An isoleucine near the N terminus of the target, a HutD-family protein from Synergistaceae, meets the binder in two ways: its backbone pairs with a binder strand, and its side chain lies against a phenylalanine. The binder is a 71-residue miniprotein. All structures and outcomes here are computed predictions, with no laboratory measurement behind them.

Target sequence: MVQAGILVVRKDELEHKRWSGGITTQLAIWPEGADYGARKFDWRISSAVVEDEESVFTPLPGIHRHLMLLEGGIELTHEGIGSRVMIPLADTEEFEGEWKTKSSGRCVDFNLMTVKGYGGKMESVAANKKIKLPMPQELRCWYGLYAIADGVAAEVEKDGRFARVTLERGDFILITYLPAPGEEISLTLGSDAAVPAVSAAVWQES

Starting binder: MSSARQYLVEEVGDLVIVRFRKGDVRLVFVFPKDKPPRRVVDFTSGGSRFRLDVDLPEDSVFVILRLRKLD

Computed backbone of the complex, before any changes:
């Protein structure tokens, strides 16, 4: 039984968009044909190079956000709530898009945005360690994997069967699957880098 | 029920059906489960040419889609 689809997108095939404070790369958006500018999407995965030392986030009502840094460092401030310093690859921050948020510092970041009805989780993915894809008791799942090192040997496994893809820095994989209790889909990344990729898991909630 | 997905993979009896959408282009691939051939299709969307490589490895557990923009 076919349990998953794997879409491979190379760096040169991704959409890169210049804006006043940097460059954003859209890695995936759902549903297909969604428009971020019109706020018509269910979830979005992206990475941005933030070139400004100070940034004021555009409010995004109704959107839940996950943020991780890939490089650099920032202090993130949510007005009336608090501040924190973010360490690349180690820290993730969840917050609401309608909060008044600003940041101080330059970085490269990794973002997941979801609307009500979707859950998500971001993680750094260690090399040479078998991990299990999330299997929530939900309807539909996506697993986005963004390579941050060259020569990453990605191996996806179910029931002793494999799909193998070699990734270079900036390449992206989207795995789409339906969860089932007691079933497992595993991922292993072969690499000399300790953290060759980061992931954004998304699921549709019942 | 929405058909707005970028791609969908489903199994119907001895067949695997792969549906793919990009812009106004919709592609449907049908594979025999026991002898899945690899498919490569070129198409035009939004004024750009693309190549979609659809691979269903032996044993039919994963479908791999590789999209490449052509010059």
């Amino acid at each position: 039984m076919v349990q998953a689809g794997i879409l491979v997108v190379r760096k040169d095939e991704l959409e890169h968009k210049r804006w006043s404070g940097g460059i954003t790369t859209q890695l995936a958006i759902w549903p297909e044909g969604a428009d971020y500018g019109a706020r018509k999407f269910d979830w979005r995965i992206s990475s941005a190079v933030v070139e400004d030392e100070e940034s004021v986030f555009t409010p995004l009502p109704g959107i839940h956000r996950h943020l991780m840094l890939l490089e650099g460092g920032i202090e993130l401030t949510h007005e009336g709530i608090g501040s924190r310093v973010m360490i690349p690859l180690a820290d993730t921050e969840e917050f609401e898009g309608e909060w008044k948020t600003k940041s101080s510092g330059r970085c490269v970041d990794f973002n997941l945005m979801t609307v009500k009805g979707y859950g998500g989780k971001m993680e750094s993915v260690a090399a040479n360690k078998k991990i299990k894809l999330p299997m929530p008791q939900e309807l539909r799942c996506w697993y986005g994997l963004y390579a941050i090192a060259d020569g990453v040997a990605a191996e996806v496994e179910k029931d002793g069967r494999f799909a193998r893809v070699t990734l270079e820095r900036g390449d992206f994989i989207l795995i789409t699957y339906l969860p089932a209790p007691g079933e497992e889909i595993s991922l292993t990344l072969g690499s000399d880098a300790a953290v060759p990729a980061v992931s954004a898991a998304v699921w549709q909630e019942s | 029920m929405s058909s707005a997905r970028q791609y969908l993979v489903e199994e119907v009896g001895d067949l695997v059906i792969v549906r793919f959408r990009k812009g106004d282009v919709r592609l449907v691939f049908v594979f025999p489960k026991d002898k899945p051939p690899r498919r490569v299709v070129d198409f035009t969307s939004g004024g750009s040419r693309f190549r979609l490589d659809v691979d269903l490895p032996e044993d039919s557990v994963f479908v791999i889609l590789r999209l490449r923009k052509l010059d």

That isoleucine is target I6. The binder's last strand runs beside it, with V63 and L65 hydrogen bonding to the backbone of target A4, I6 and V8, while binder F62 rests among target A4, I6, V156 and A163. Each trial mutates the baseline, meaning the best design so far.

## Trial 1: F50->W, V61->A and R66->Q

Binder F50, in the fifth strand, has no persistent target contact. Loop residue V61 pairs with the backbone of target Q3 and touches K158 and R161, while binder R66 lies against target V8, near the like charge of R10. After F50->W, V61->A and R66->Q, the binder is predicted to gain affinity over the start, and all three mutations are carried forward.

The pose shifts. W50 reaches target E13, A61 retains target K158 and R161, and Q66 stays on target V8. Added aromatic contact and relief of charge repulsion are both plausible causes, but no single mutation can be credited.

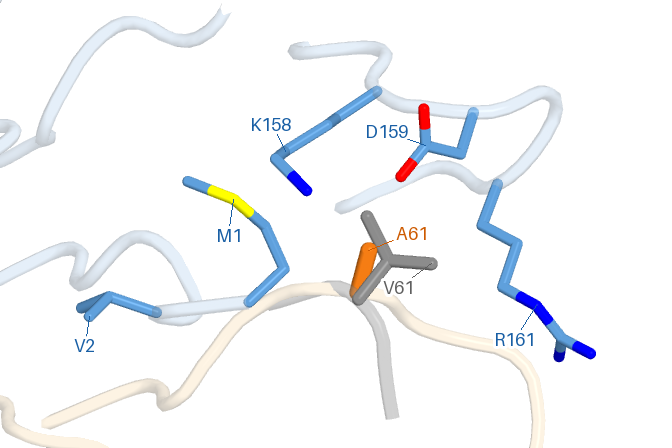
V61->A near target M1, V2, K158 and R161, with the old side chain gray, the new one orange and target residues blue. Each close-up shows one of several predicted models, with close polar atoms joined by dashes; the description keeps to bonds found in a majority of the models.

## Trial 2: F20->L

Binder F20, in the second strand, only grazes target L7. The modeled complex suggests that F20->L loosens binding, so the baseline stands. L20 makes no lasting contact, the pose moves, and binder R5 loses target L7, V9 and L27. The ring may help to support the binder's docking geometry.

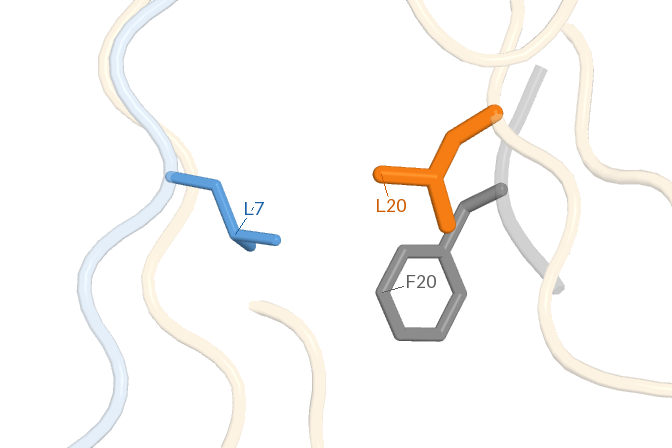
F20->L beside target L7.

## Trial 3: K22->L

Binder K22, further along that strand, has no regular partner on the target. Grafting K22->L onto the baseline greatly improves its predicted grip, and the mutation is kept. L22 also lacks a partner, so direct contact does not explain the gain. Elsewhere, binder Q6 trades backbone partners at target P31 and E32 for I29 and settles against W30, while binder V16 meets target Q3. The effect may pass through the binder's own sheet.

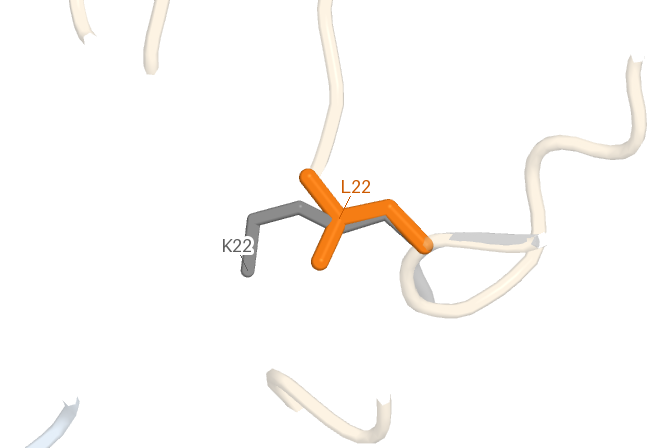
K22->L, with no target residue close enough to draw.

## Trial 4: L65->V

Binder L65 pairs with the backbone of target I6 and V8 and leans on L7. The computed effect of L65->V is strongly unfavorable for binding, and leucine stays. V65 keeps the same partners, although binder R5 loses target L27 and binder Q6 loses its packing against target W30 and P31. A shorter, beta-branched side chain probably fills this space less well, even with the strand pairing intact.

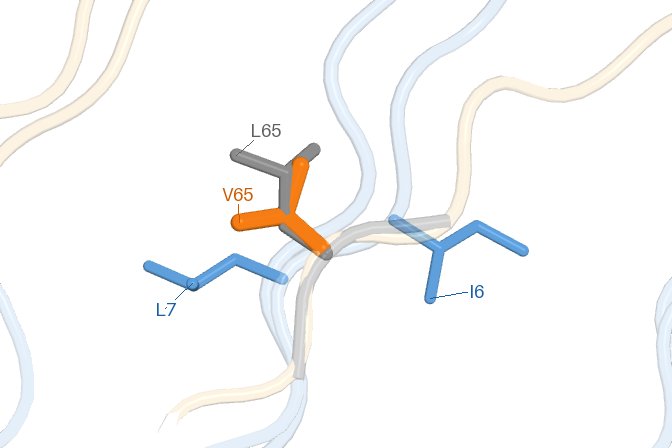
L65->V beside target I6 and L7.

## Trial 5: D59->Q

Binder D59, in the loop before the last strand, brushes target R161 and F162. For D59->Q, predicted binding moves in neither direction, and the baseline is retained. Q59 hydrogen bonds to target R161 through its own backbone, an interaction that needs no particular side chain. The negative charge here appears dispensable.

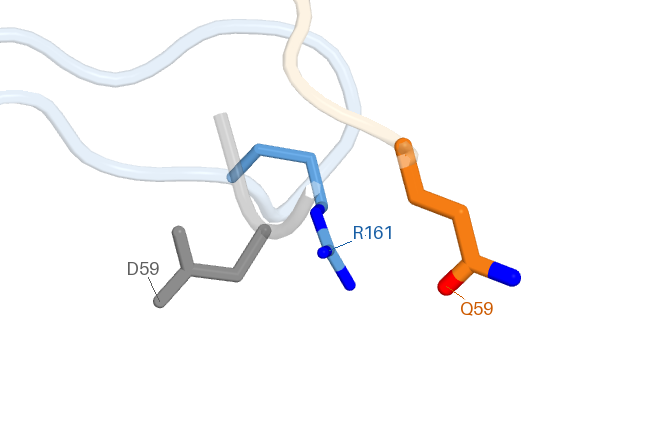
D59->Q near target R161, with the old binder laid onto the new pose.

## Trial 6: E11->F

Binder E11, in the first strand, lies against target V2 and Q3 and hydrogen bonds to the Q3 backbone. After E11->F, the binder is expected to show a large loss in affinity, and the mutation is discarded. F11 still touches target Q3 but gives up the hydrogen bond and the V2 contact, and binder V16 also loses target Q3. A bulky, nonpolar ring seems poorly suited to this end of the target chain.

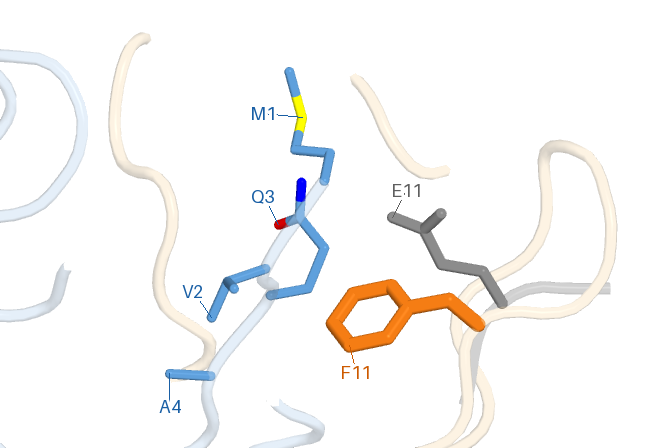
E11->F beside target M1, V2, Q3 and A4.

## Trial 7: R5->P

Binder R5, just before the first strand, touches target V9 and hydrogen bonds to the backbone of L27. The modeled complex suggests that R5->P tightens binding, and this design becomes the baseline. P5 rests on target L7 instead, and binder Q6 exchanges packing on target W30 and P31 for a hydrogen bond to the P31 backbone. Proline may help by offering a compact nonpolar surface while stiffening the loop.

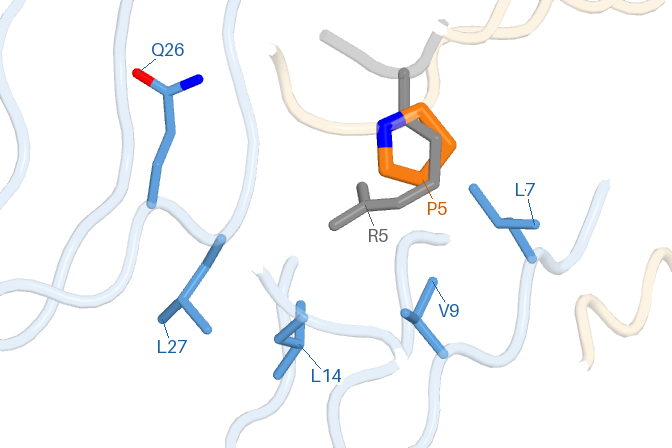
R5->P among target L7, V9, Q26 and L27.

## Trial 8: E58->D

Binder E58 is a loop residue without sustained target contact. Introducing E58->D into the baseline leaves its predicted grip essentially unchanged, and the mutation is not adopted. D58 is equally unengaged, so shortening the side chain while preserving its charge presumably alters little.

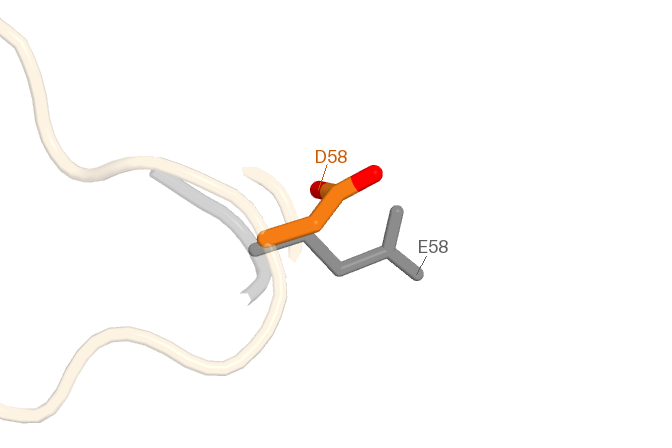
E58->D, with no target residue near enough to show.

## Trial 9: I64->P, L65->Y and K69->Y

All three positions lie in the binder's last strand. I64 skims target I6 and A163, L65 pairs with target I6 and V8 and touches L7, and the K69 backbone bonds to target E13. Together, I64->P, L65->Y and K69->Y are predicted to be highly unfavorable for binding, and none is kept.

The binder can no longer be placed reliably, so new contacts cannot be described. Proline lacks an amide hydrogen and may distort the strand, and tyrosine may crowd position 65, but the individual effects cannot be separated.

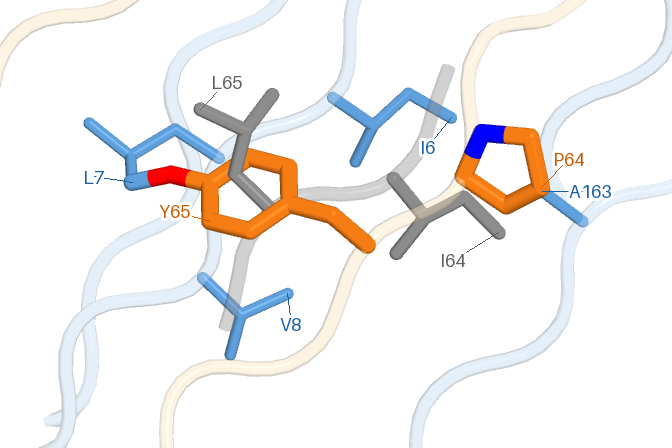
L65->Y and I64->P near target I6, L7, V8 and A163.

## Trial 10: P5->N

Binder P5 sits against target L7. With P5->N, the direction of predicted binding is downward, and proline remains. N5 makes only glancing contact with target L7 and V9. Both asparagine and arginine fare worse than proline, which suggests a preference for a nonpolar side chain, a restrained backbone, or both.

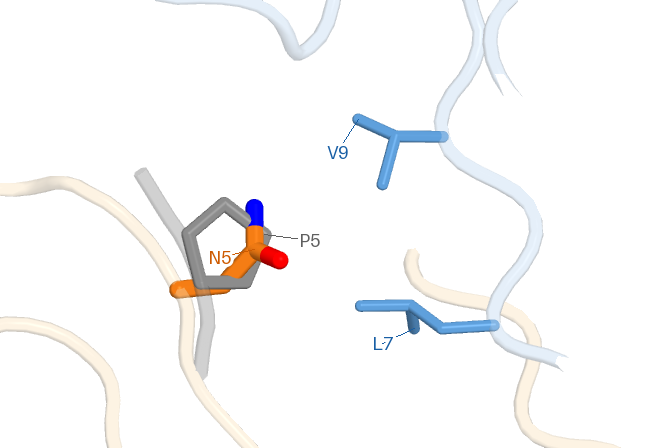
P5->N beside target L7 and V9.

## Trial 11: L8->M, R21->S and F62->H

Binder L8 touches target W30 and R140, and binder R21 forms a salt bridge with target E32. Binder F62 nestles among target A4, I6, V156, E157, K158, A163 and I185. After L8->M, R21->S and F62->H, the binder is predicted to lose affinity, and the baseline holds.

M8 keeps the same partners, S21 touches target E32 without the salt bridge, and H62 loses target E157, A163 and I185. Either the missing charge pair or a smaller, more polar ring in a largely hydrophobic pocket could be responsible, and a contribution from M8 is not excluded.

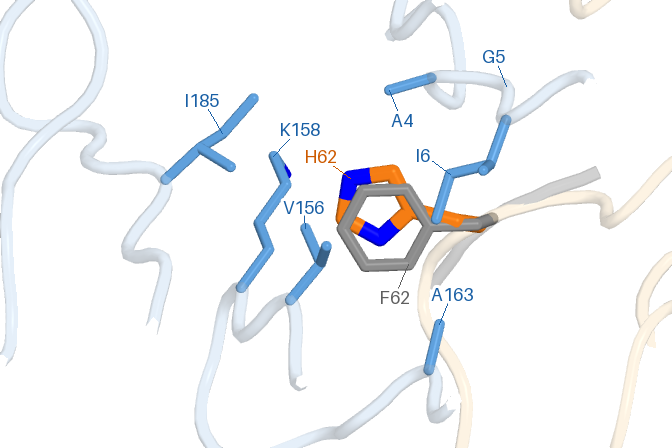
F62->H among target A4, I6, V156, K158, A163 and I185.

## Trial 12: E11->D

Binder E11 still contacts target V2 and Q3 and bonds to the Q3 backbone. The modeled complex suggests that E11->D does not appreciably change binding, so glutamate stays. D11 only brushes target M1, V2 and Q3. Since the hydrogen bond can go at little cost, the earlier penalty for phenylalanine more likely reflects bulk or lost charge.

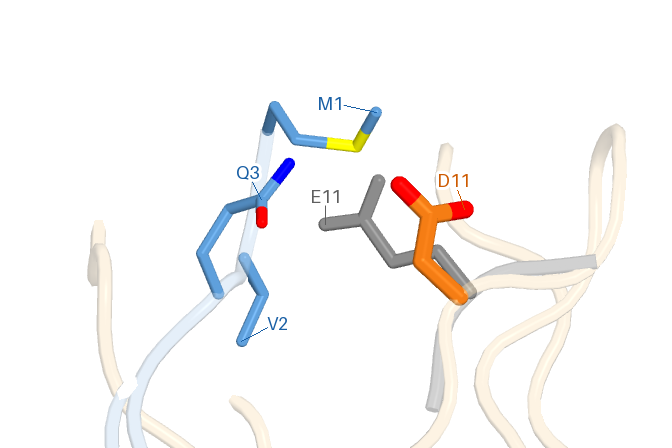
E11->D beside target M1, V2 and Q3.

## Trial 13: P37->A

Binder P37, in the fourth strand, has no stable contact with the target. Placing P37->A on the baseline improves its predicted grip, and the mutation is carried forward. A37 does not engage the target either, but binder F62 gains a backbone hydrogen bond to target Q3 and contact with F162. Removing a proline may let the sheet adopt a more regular shape, indirectly improving the fit.

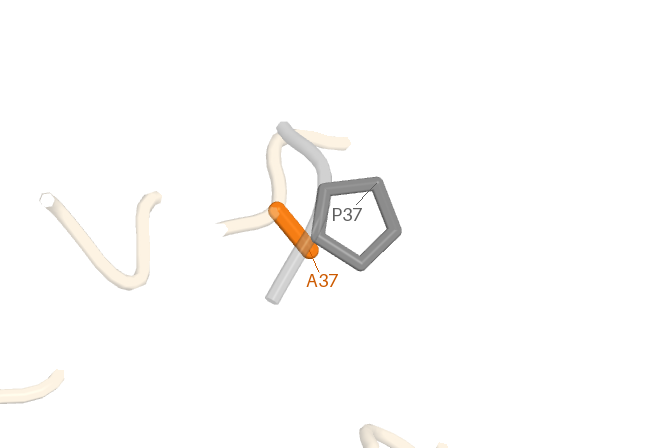
P37->A, with no target residue within drawing range.

## Trial 14: E10->D, A61->I and L67->I

Binder E10 has no consistent partner. Binder A61 pairs with the backbone of target A4 and touches K158, and binder L67 pairs with target V8. The combined effect of E10->D, A61->I and L67->I is computed to be neutral for binding, and the baseline is unchanged.

D10 forms a salt bridge with target R140, I61 adds target Q3 and R161, and I67 adds target V9. These gains may be offset by the contacts that binder V16 and F62 lose with target Q3, and binder D59 with target R161.

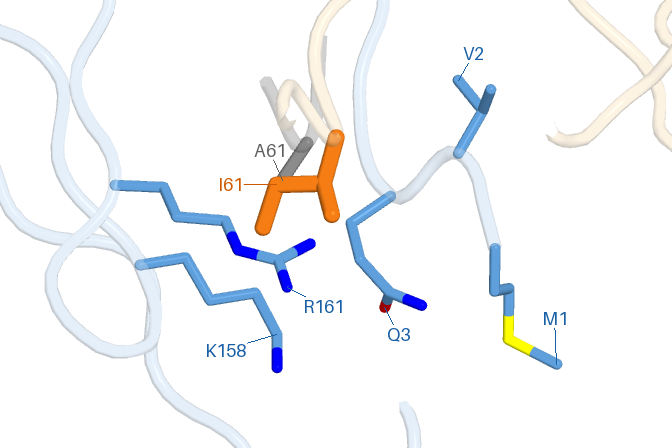
A61->I near target Q3, K158 and R161.

## Trial 15: E10->D

The unengaged binder E10, in the first strand, is now mutated alone. For E10->D, predicted binding trends neither upward nor downward, and the mutation is not retained. D10 again forms the salt bridge with target R140. The cost of desolvating the charges may cancel their attraction.

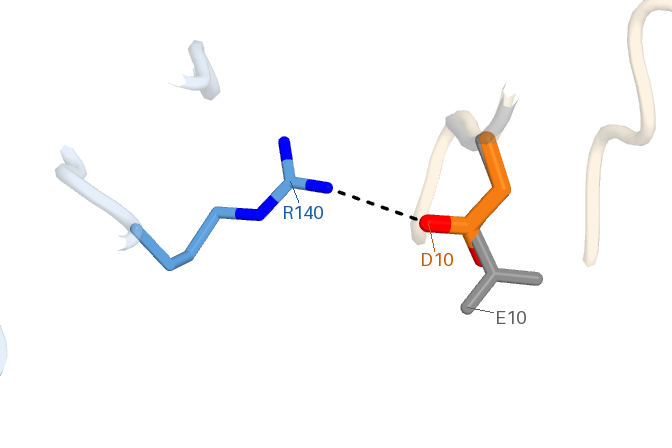
E10->D beside target R140.

## What the predictions favor

The best design comes from trial 13 and carries R5->P, K22->L, P37->A, F50->W, V61->A and R66->Q. It is predicted to bind far better than the start, with a confidently modeled interface.

Final binder: MSSAPQYLVEEVGDLVIVRFRLGDVRLVFVFPKDKPARRVVDFTSGGSRWRLDVDLPEDSAFVILQLRKLD

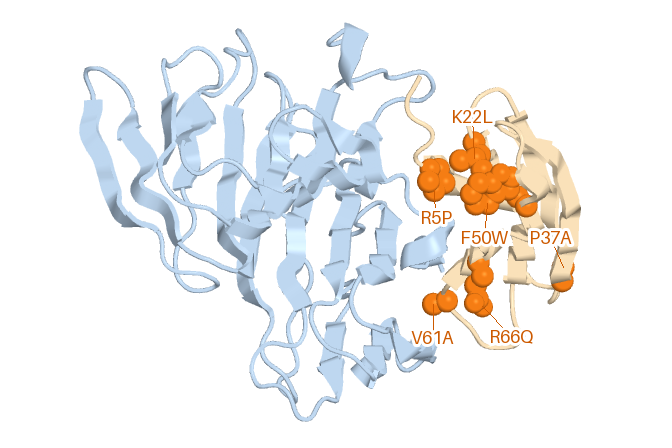
The final complex, with the target pale blue, the binder pale orange and side chains that differ from the start as orange spheres.

The predictions favor a binder that pairs a strand with target A4, I6 and V8, here through positions 61, 63, 65 and 67. They prefer leucine at 65 against target L7 and, on evidence from a combined trial only, phenylalanine at 62 in the pocket around target I6, V156 and A163. Near the binder's N terminus, they favor proline at 5 against target L7 and accept either acidic residue at 11. Binder Q6 and Y7 bond to the target backbone, W50 meets target E13, and R21 and R26 pair with target E32, although none is tested alone.

Away from direct contact, the predictions favor phenylalanine at binder position 20, leucine at 22 and alanine at 37, whereas an added salt bridge to target R140 brings no evident benefit. They disfavor phenylalanine at binder position 11, valine at 65, the polar residues tried at 5, and a proline combined with tyrosines in the pairing strand.